Shaping an antibody interface against a NifU family protein

The target is a bacterial SUF system FeS assembly protein of the NifU family: MEQQLNELYHPLILEHNQHPRHYEKHPEAGVILDAYNSLCGDKFKLYLDIKEGRVVQASFSGYGCAVSKAATSVLVDKIQGKTLEEVKILLGDYFAATKTEHKLAIDIDPDLLAFAAAKKFPGRLKCAVLSWEAMEEYLQRR

The starting binder is an antibody Fv with heavy and light variable domains: VH: QITLKESGPTLVKPTQTLTLTCTVSGFSLTEYDVHWIRQPPGKALEWLGVIFREDVAYYNAAFMSRLTITKDNSKNQVVLTMNNMDPVDTATYYCARDDDIDFYLAYWGQGTLVTVSS VL: DIQMTQSPSSLSASVGDRVTITCKASQDIKINLAWYQQKPGKAPKLLIYDASKRATGVPDRFSGSGYGTDFTFTISSLQPEDIATYFCQQQDERPFTFGQGTKLEIK

Structure prediction before any mutation:
Amino acid sequence: MEQQLNELYHPLILEHNQHPRHYEKHPEAGVILDAYNSLCGDKFKLYLDIKEGRVVQASFSGYGCAVSKAATSVLVDKIQGKTLEEVKILLGDYFAATKTEHKLAIDIDPDLLAFAAAKKFPGRLKCAVLSWEAMEEYLQRR
Amino acid sequence: QITLKESGPTLVKPTQTLTLTCTVSGFSLTEYDVHWIRQPPGKALEWLGVIFREDVAYYNAAFMSRLTITKDNSKNQVVLTMNNMDPVDTATYYCARDDDIDFYLAYWGQGTLVTVSS
Amino acid sequence: DIQMTQSPSSLSASVGDRVTITCKASQDIKINLAWYQQKPGKAPKLLIYDASKRATGVPDRFSGSGYGTDFTFTISSLQPEDIATYFCQQQDERPFTFGQGTKLEIK
């Protein structure tokens, strides 16, 4: 069964795919995370510098579909300057927007809500959460 | 020294199944992904697919109905299987490893020419 | 799939000449482009990645530039050992796709 993918692409997703934020390699970063999904073939690296529990710089590189690039762009842009506690809250908001049916739990940032339609398309959901799950896993292991 | 080497039959009849083996040295298949690429004589390179370090393969949609990539980490071997070969599948077949940071195909095998004819 | 179109298909130049090859992508690929050199009977060799960065051991006469859809590969002073076919390759999304190649010959 073929899906209507044109309804998936929110203007913000198209914008972040065309103009990804902090889209550059930083091989000397203090933290480098692998975010990849072998089922869809997307591969990204997240480059983080963390000082005194605060993300002072975040960037990414890699390849993938428009949804995964846009979602990763939003992640690195939103975590700039945030404390790790603020990042945990941001992750919770994003997973609420993408993985649950509830839209009204909290005032969720509209930029995160742009990805809510991905839950209708299981292959696109994995693309939307790929880098965010890598960040969540990192925070859980600290 | 990182090396990759393709081996297998050089002549295959139409409708037969091609099996090629890529033997690697100087790195672990549990740490790096391996790609298959082919080049028909005088034509552009075609990316066929990749097998990831976690043993899962991802294929170019144009080939996925006839293509299987597997590996044996303990033997340092990646295996390409392509069903229902046709004369248009005549090409030099390469395996290659990407670079973990840059993801570009930096290390290539020497290639093996496979001819498909009666 | 992203189509990669190279120009010209073939090229003759003299030793010492500046050689320019172009590659056009059918959609915006940012800087996710590589250039390869392939000599007859040999595997491709990576020369340029991220549109403009030289791979390790590649002479500085090889350079690349571009962003988006239009990319340029330059050999600043052609040497006899540079006779080869040159390919671009996009790595913005799968499947990875290659240009059809430019065959470079010495006059």
């Amino acid at each position: 069964m073929e899906q209507q993918l044109n309804e998936l692409y929110h203007p913000l997703i198209l914008e972040h795919n065309q103009h990804p934020r902090h889209y550059e390699k930083h091989p000397e970063a203090g933290v480098i995370l692998d975010a990849y999904n072998s089922l869809c073939g997307d591969k990204f690296k997240l480059y983080l510098d963390i000082k005194e529990g605060r993300v002072v710089q975040a960037s990414f590189s890699g390849y993938g579909c428009a949804v995964s690039k846009a979602a990763t762009s939003v992640l690195v842009d939103k975590i700039q300057g945030k404390t790790l506690e603020e990042v945990k809250i941001l992750l919770g908001d994003y997973f609420a927007a993408t993985k649950t049916e509830h839209k009204l739990a909290i005032d969720i940032d509209p930029d995160l809500l742009a990805f809510a339609a991905a839950k209708k398309f299981p292959g696109r959901l994995k693309c939307a959460v790929l880098s965010w799950e890598a960040m969540e896993e990192y925070l859980q292991r600290r | 020294q990182i090396t990759l080497k393709e081996s297998g039959p050089t002549l295959v009849k139409p409708t037969q199944t091609l099996t090629l083996t890529c033997t690697v040295s100087g790195f672990s298949l549990t740490e790096y992904d391996v790609h298959w690429i082919r080049q028909p004589p005088g034509k552009a390179l075609e990316w066929l697919g990749v097998i990831f370090r976690e043993d899962v393969a991802y294929y170019n949609a144009a080939f996925m109905s006839r293509l299987t990539i597997t590996k044996d980490n303990s033997k340092n071997q990646v295996v390409l299987t392509m069903n229902n070969m046709d004369p248009v599948d005549t090409a030099t077949y390469y395996c290659a490893r990407d670079d973990d940071i840059d993801f570009y195909l930096a290390y290539w095998g020497q290639g093996t020419l496979v001819t498909v004819s009666s | 799939d992203i189509q990669m179109t190279q120009s010209p298909s073939s090229l003759s130049a003299s030793v010492g000449d500046r050689v320019t090859i172009t590659c056009k992508a059918s959609q915006d690929i940012k800087i996710n482009l590589a250039w390869y050199q392939q000599k007859p009977g040999k595997a491709p060799k990576l020369l340029i990645y991220d549109a403009s960065k030289r791979a390790t051991g590649v002479p500085d006469r090889f350079s690349g530039s571009g962003y988006g859809t239009d990319f340029t590969f330059t050999i600043s002073s052609l040497q006899p050992e540079d006779i080869a076919t040159y390919f671009c390759q996009q790595q913005d999304e799968r499947p990875f796709t290659f240009g059809q190649g430019t065959k470079l010959e010495i006059k």

Residues are numbered sequentially along each chain, not by an antibody scheme. All structures and binding outcomes here are computed rather than measured.

The site centres on target strands carrying Tyr36, Lys43, Lys45 and Tyr63. Loops add Lys25, Gly64 and the stretch from Ser38 to Cys40, while helices supply Asn17, Gln18 and Lys69. The starting binder meets the lysines with acids: heavy Asp33 and Asp98 pair with Lys43, heavy Asp100 with Lys45, heavy Asp102 and light Asp50 with Lys25, and light Asp92 with Lys69. Each trial modifies the baseline, the best design so far, and is judged against it.

Trial 1. Swap in heavy Phe52Ser and Asp100Gln, and the binder is predicted to end up far weaker. In the baseline, heavy Phe52 rests against target Tyr36 and heavy Asp100 forms a salt bridge with target Lys45. The mutant cannot be placed reliably on the target, so we can only infer that losing the ring, the charge or both is costly. The baseline stays.

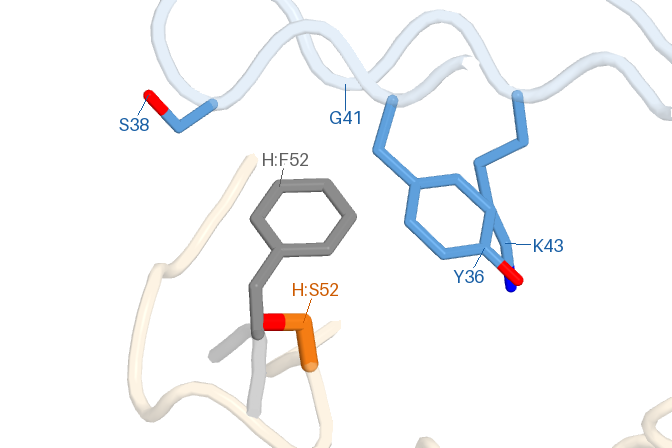
Heavy Phe52Ser near target Tyr36, Ser38 and Lys43, with the old side chain gray, the new one orange and target residues blue. Here and below, any dashes link polar atoms that lie close in one sampled model; the text goes by what most predictions agree on, which may be fewer bonds.

Trial 2. Once light Glu93Gln is made, the modelled interaction is about the same as the baseline's. This CDR-L3 glutamate only grazes target Gly64, and glutamine brushes Tyr63, Gly64, Cys65 and Lys69 just as lightly. The charge seems to matter little, and the mutation is not kept.

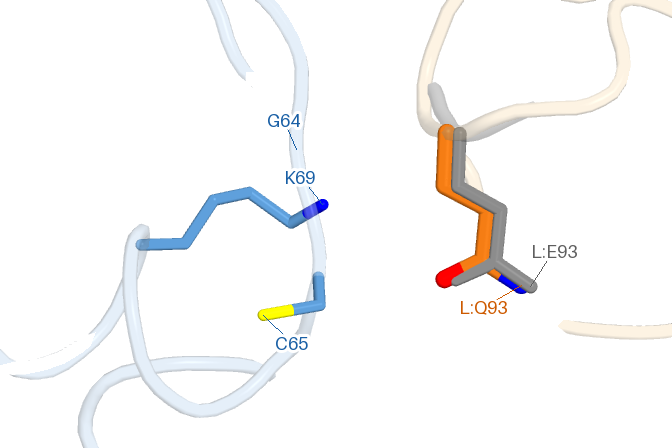
Light Glu93Gln with target Gly64, Cys65 and Lys69.

Trial 3. Light Asp28Lys is predicted to be strongly unfavorable for binding. The CDR-L1 aspartate hardly reaches target Gln18, and the mutant has no dependable bound structure, so contacts do not explain the loss. Reversing a charge near a lysine-rich surface is one possible cause. Aspartate remains.

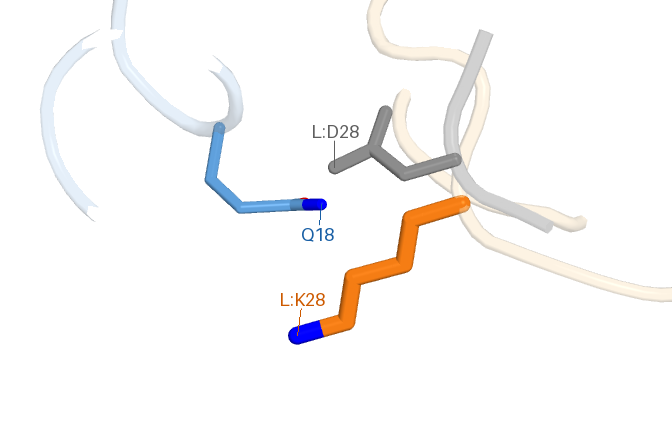
Light Asp28Lys beside target Gln18.

Trial 4. Swap in heavy Leu105Phe and light Phe96Tyr, and the computed result is a much weaker binder. Heavy Leu105 has no lasting target contact, while light Phe96 lies against target Tyr63. No convincing complex emerges. Extra bulk in CDR-H3 or a new hydroxyl in CDR-L3 might disturb packing, but the effects cannot be separated. Both are dropped.

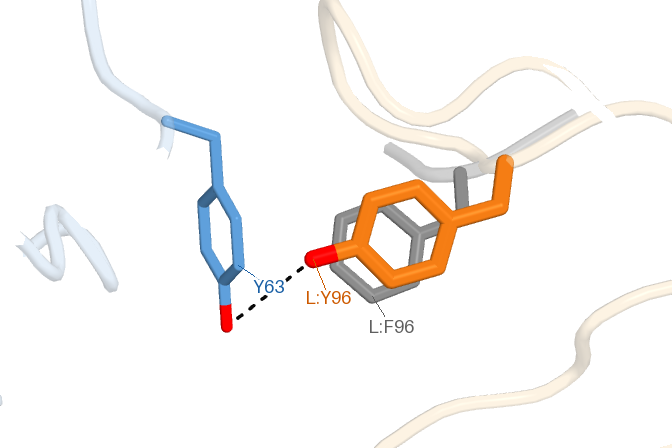
Light Phe96Tyr beside target Tyr63.

Trial 5. Once heavy Glu54Phe, light Asp50Tyr and light Arg94His are made, the predicted interaction is severely undermined. In the baseline, heavy Glu54 touches target Tyr36 and light Asp50 pairs with target Lys25. Light Arg94 reaches target Cys40, Gly41, Asp42 and Tyr63. With the mutant's placement uncertain, no single change can be blamed, and none is kept.

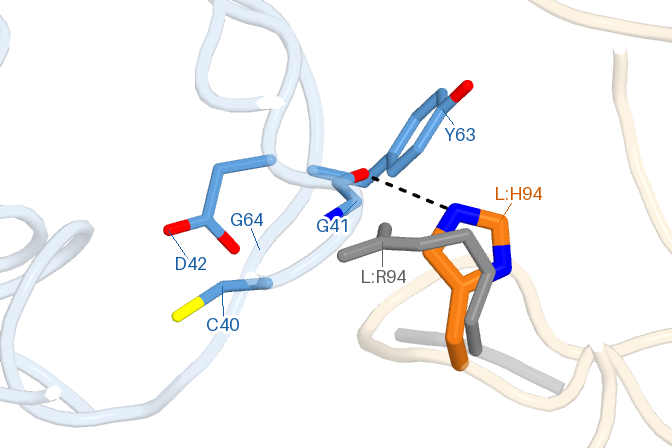
Light Arg94His among target Cys40, Gly41, Asp42 and Tyr63.

Trial 6. Heavy Phe52Asp with heavy Asp102Tyr is computed to be unfavorable for binding. Heavy positions 52 and 54 both lose contact with target Tyr36, and heavy Tyr102 leans on target Lys25 where aspartate made a salt bridge. A new hydrogen bond from heavy Tyr58 to the target Ser38 backbone apparently cannot compensate. The baseline holds.

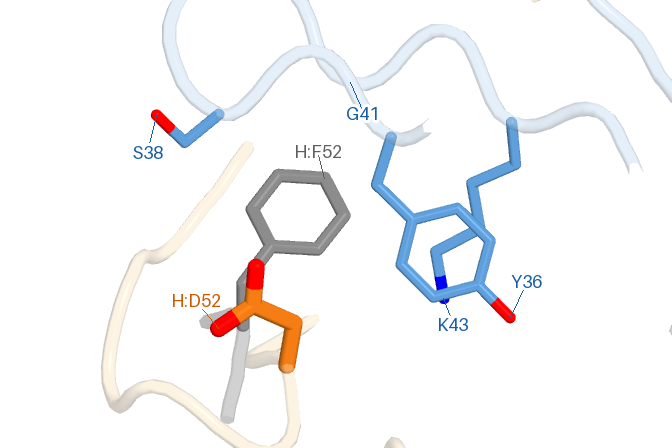
Heavy Phe52Asp with target Tyr36, Ser38, Gly41 and Lys43.

Trial 7. Swap in light Asp50Asn, and the binder is expected to be far weaker. This CDR-L2 aspartate forms a salt bridge with target Lys25, and its replacement leaves no trustworthy binding arrangement. Asparagine has nearly the same shape but no charge, which suggests that the charge itself matters. Aspartate stays.

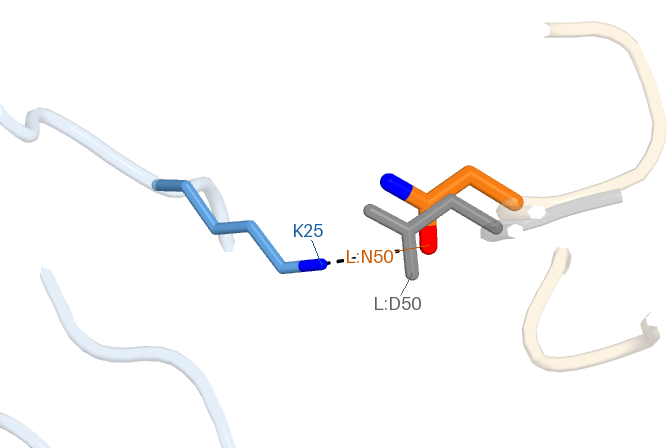
Light Asp50Asn beside target Lys25.

Trial 8. Once light Arg94Leu is made, the predicted interaction is greatly strengthened. In CDR-L3, arginine forms a salt bridge with target Asp42 and hydrogen bonds to the backbone of target Cys40 and Gly41. Leucine keeps only the packing against target Gly41 and Tyr63, and heavy Phe52 also slips from target Tyr36 in this model.

Lost contacts do not explain the gain. Plausibly, stripping water from arginine near so many lysines costs more than its polar bonds repay, whereas leucine packs without that penalty. This design becomes the baseline.

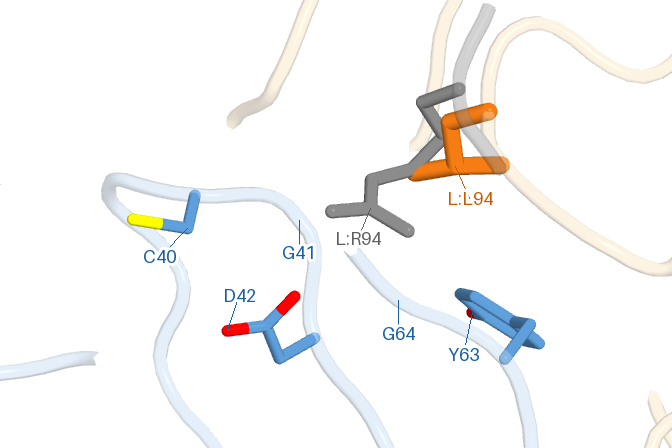
Light Arg94Leu among target Cys40, Gly41, Asp42 and Tyr63.

Trial 9. Heavy Asp98Glu with heavy Phe103Met, both in CDR-H3, is favorable for predicted binding. Glutamate, one carbon longer, keeps the salt bridge to target Lys43 and adds packing and a hydrogen bond with target Tyr63. Flexible methionine covers the same target residues as phenylalanine: Lys43, Lys45, Gly62 and Tyr63. Elsewhere, heavy Ile101 gains contact with target Lys25 and Pro27, and light Asp28 hydrogen bonds to target Gln18. Either mutation could drive the gain, and both enter the baseline.

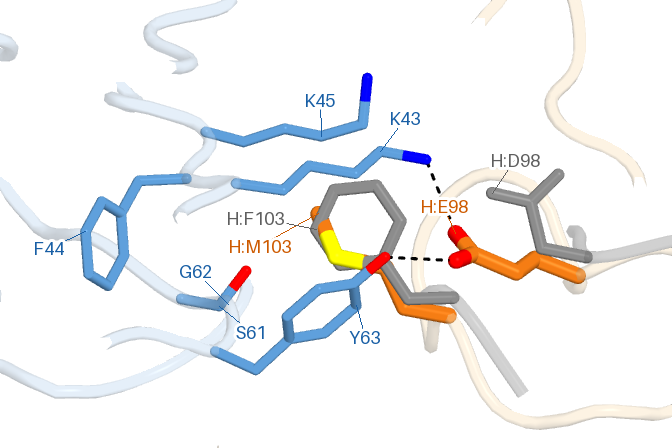
Heavy Asp98Glu and Phe103Met with target Lys43, Lys45, Gly62 and Tyr63.

Trial 10. Swap in heavy Phe52Ala, Val56Gln and Ile101Tyr, and the modelled binder ends up weaker. In the current baseline, heavy Phe52 touches target Tyr36 again, along with Ser38; alanine holds neither. Glutamine only skims target Ser38, where valine packed. Tyrosine retains isoleucine's contact with target Pro27 but loses Lys25 and Lys45, and the salt bridge from heavy Asp102 to target Lys25 disappears. The damage may be shared, and all three are discarded.

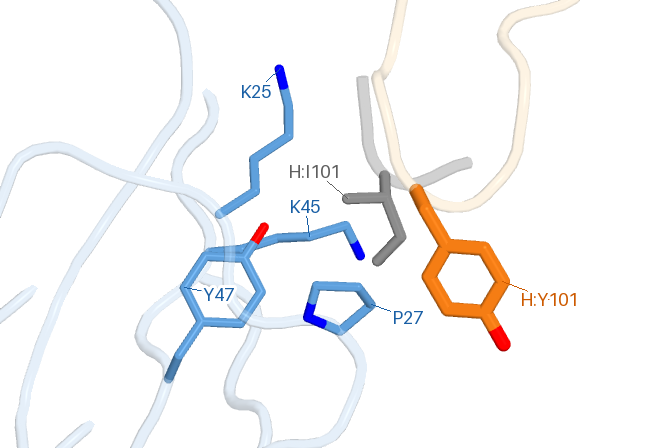
Heavy Ile101Tyr with target Lys25, Pro27, Lys45 and Tyr47.

Trial 11. Once heavy Phe52Ile, light Tyr49Glu and light Gln91Met are made, the computed interaction is undermined. Isoleucine reaches target Tyr36 but not Ser38. Light position 49, in the framework, loses its faint contact with target Lys25, while light position 91 still meets target Tyr63. Heavy Asp100 also loses its salt bridge to target Lys45, which may help outweigh new hydrogen bonds elsewhere. The baseline is unchanged.

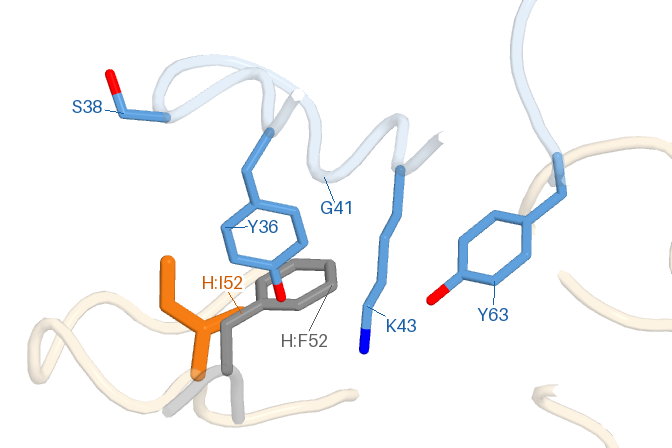
Heavy Phe52Ile with target Tyr36, Ser38, Lys43 and Tyr63.

Trial 12. Light Glu93Gln, now on the updated baseline, is predicted to be roughly neutral for binding. Glutamine settles against target Gly64, but light Asp28 and Tyr67 lose hydrogen bonds to target Gln18, and light Asn32 loses packing with target Tyr23. These changes may cancel, and the mutation is not adopted.

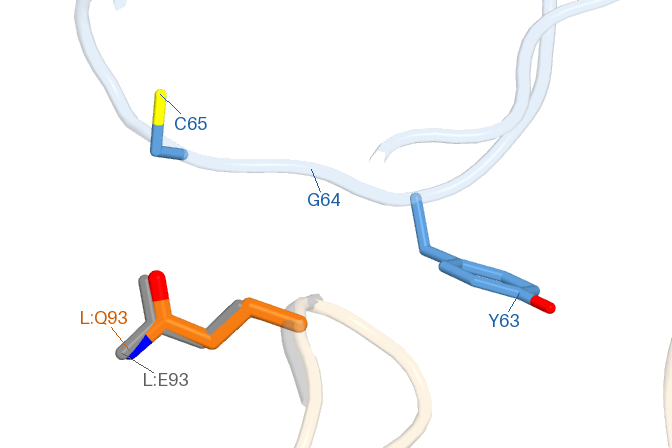
Light Glu93Gln with target Tyr63, Gly64 and Cys65.

Trial 13. Swap in heavy Phe52Leu, light Lys30Phe and light Asp92Met, and predicted binding ends up far weaker. Leucine keeps target Ser38 but gives up Tyr36. Light Phe30 lies against target Pro20 and Tyr23, without lysine's hydrogen bonds to Asn17. Light Met92 merely touches target Lys69, whereas aspartate made a salt bridge to it and backbone hydrogen bonds with Gly64 and Lys69. Unlike those of light Arg94, these polar bonds may be worth their cost, though no mutation is isolated. None is carried forward.

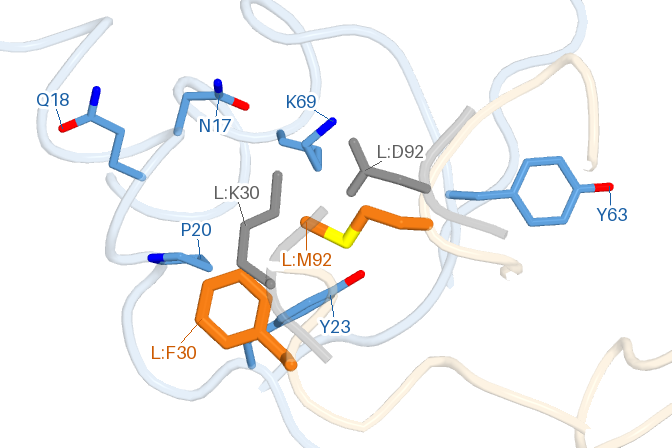
Light Lys30Phe and Asp92Met with target Asn17, Pro20, Tyr23 and Lys69.

Trial 14. Once heavy Phe52Trp, heavy Val56Lys and light Glu93Gln are made, the modelled interaction is strengthened. Tryptophan's larger ring system spreads from CDR-H2 across target Tyr36, Asn37, Ser38, Gly41 and Lys43, and the residue hydrogen bonds to target Tyr63. Heavy Lys56 touches target Ser38 as valine did. Light Gln93 repeats the contact changes that were neutral alone, so the gain probably comes from the heavy pair. The contacts point to tryptophan without proving it responsible. All three are kept.

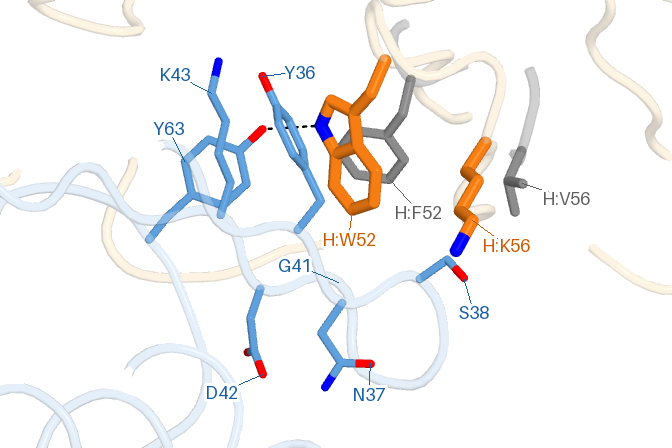
Heavy Phe52Trp and Val56Lys with target Tyr36, Asn37, Ser38, Gly41, Lys43 and Tyr63.

The best design combines heavy Phe52Trp, Val56Lys, Asp98Glu and Phe103Met with light Glu93Gln and Arg94Leu. Its interface is modelled with confidence, and it is predicted to bind far better than the start: VH: QITLKESGPTLVKPTQTLTLTCTVSGFSLTEYDVHWIRQPPGKALEWLGVIWREDKAYYNAAFMSRLTITKDNSKNQVVLTMNNMDPVDTATYYCAREDDIDMYLAYWGQGTLVTVSS VL: DIQMTQSPSSLSASVGDRVTITCKASQDIKINLAWYQQKPGKAPKLLIYDASKRATGVPDRFSGSGYGTDFTFTISSLQPEDIATYFCQQQDQLPFTFGQGTKLEIK

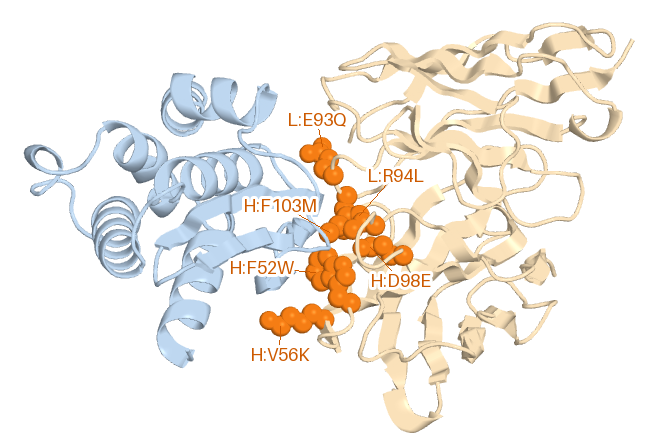
The final complex, with the target pale blue, the binder pale orange and side chains that differ from the start as orange spheres.

Against this target, the predictions favor acids facing the lysines: heavy 33 and 98 at Lys43, heavy 100 at Lys45, heavy 102 and light 50 at Lys25, and light 92 at Lys69. The evidence is cleanest at light 50. They also favor close packing around target Tyr36, Gly41 and Tyr63, most clearly with leucine in place of arginine at light 94. Combined mutations support a large aromatic at heavy 52 and glutamate at heavy 98 alongside methionine at heavy 103. Light 93 accepts glutamate or glutamine.

The predictions argue against neutralizing light Asp50 or placing lysine at light 28. More tentatively, because the changes came in groups, they disfavor giving up the ring at heavy 52, enlarging heavy 101, heavy 105 or light 96, and replacing the polar residues at light 30 and 92 with hydrophobic ones.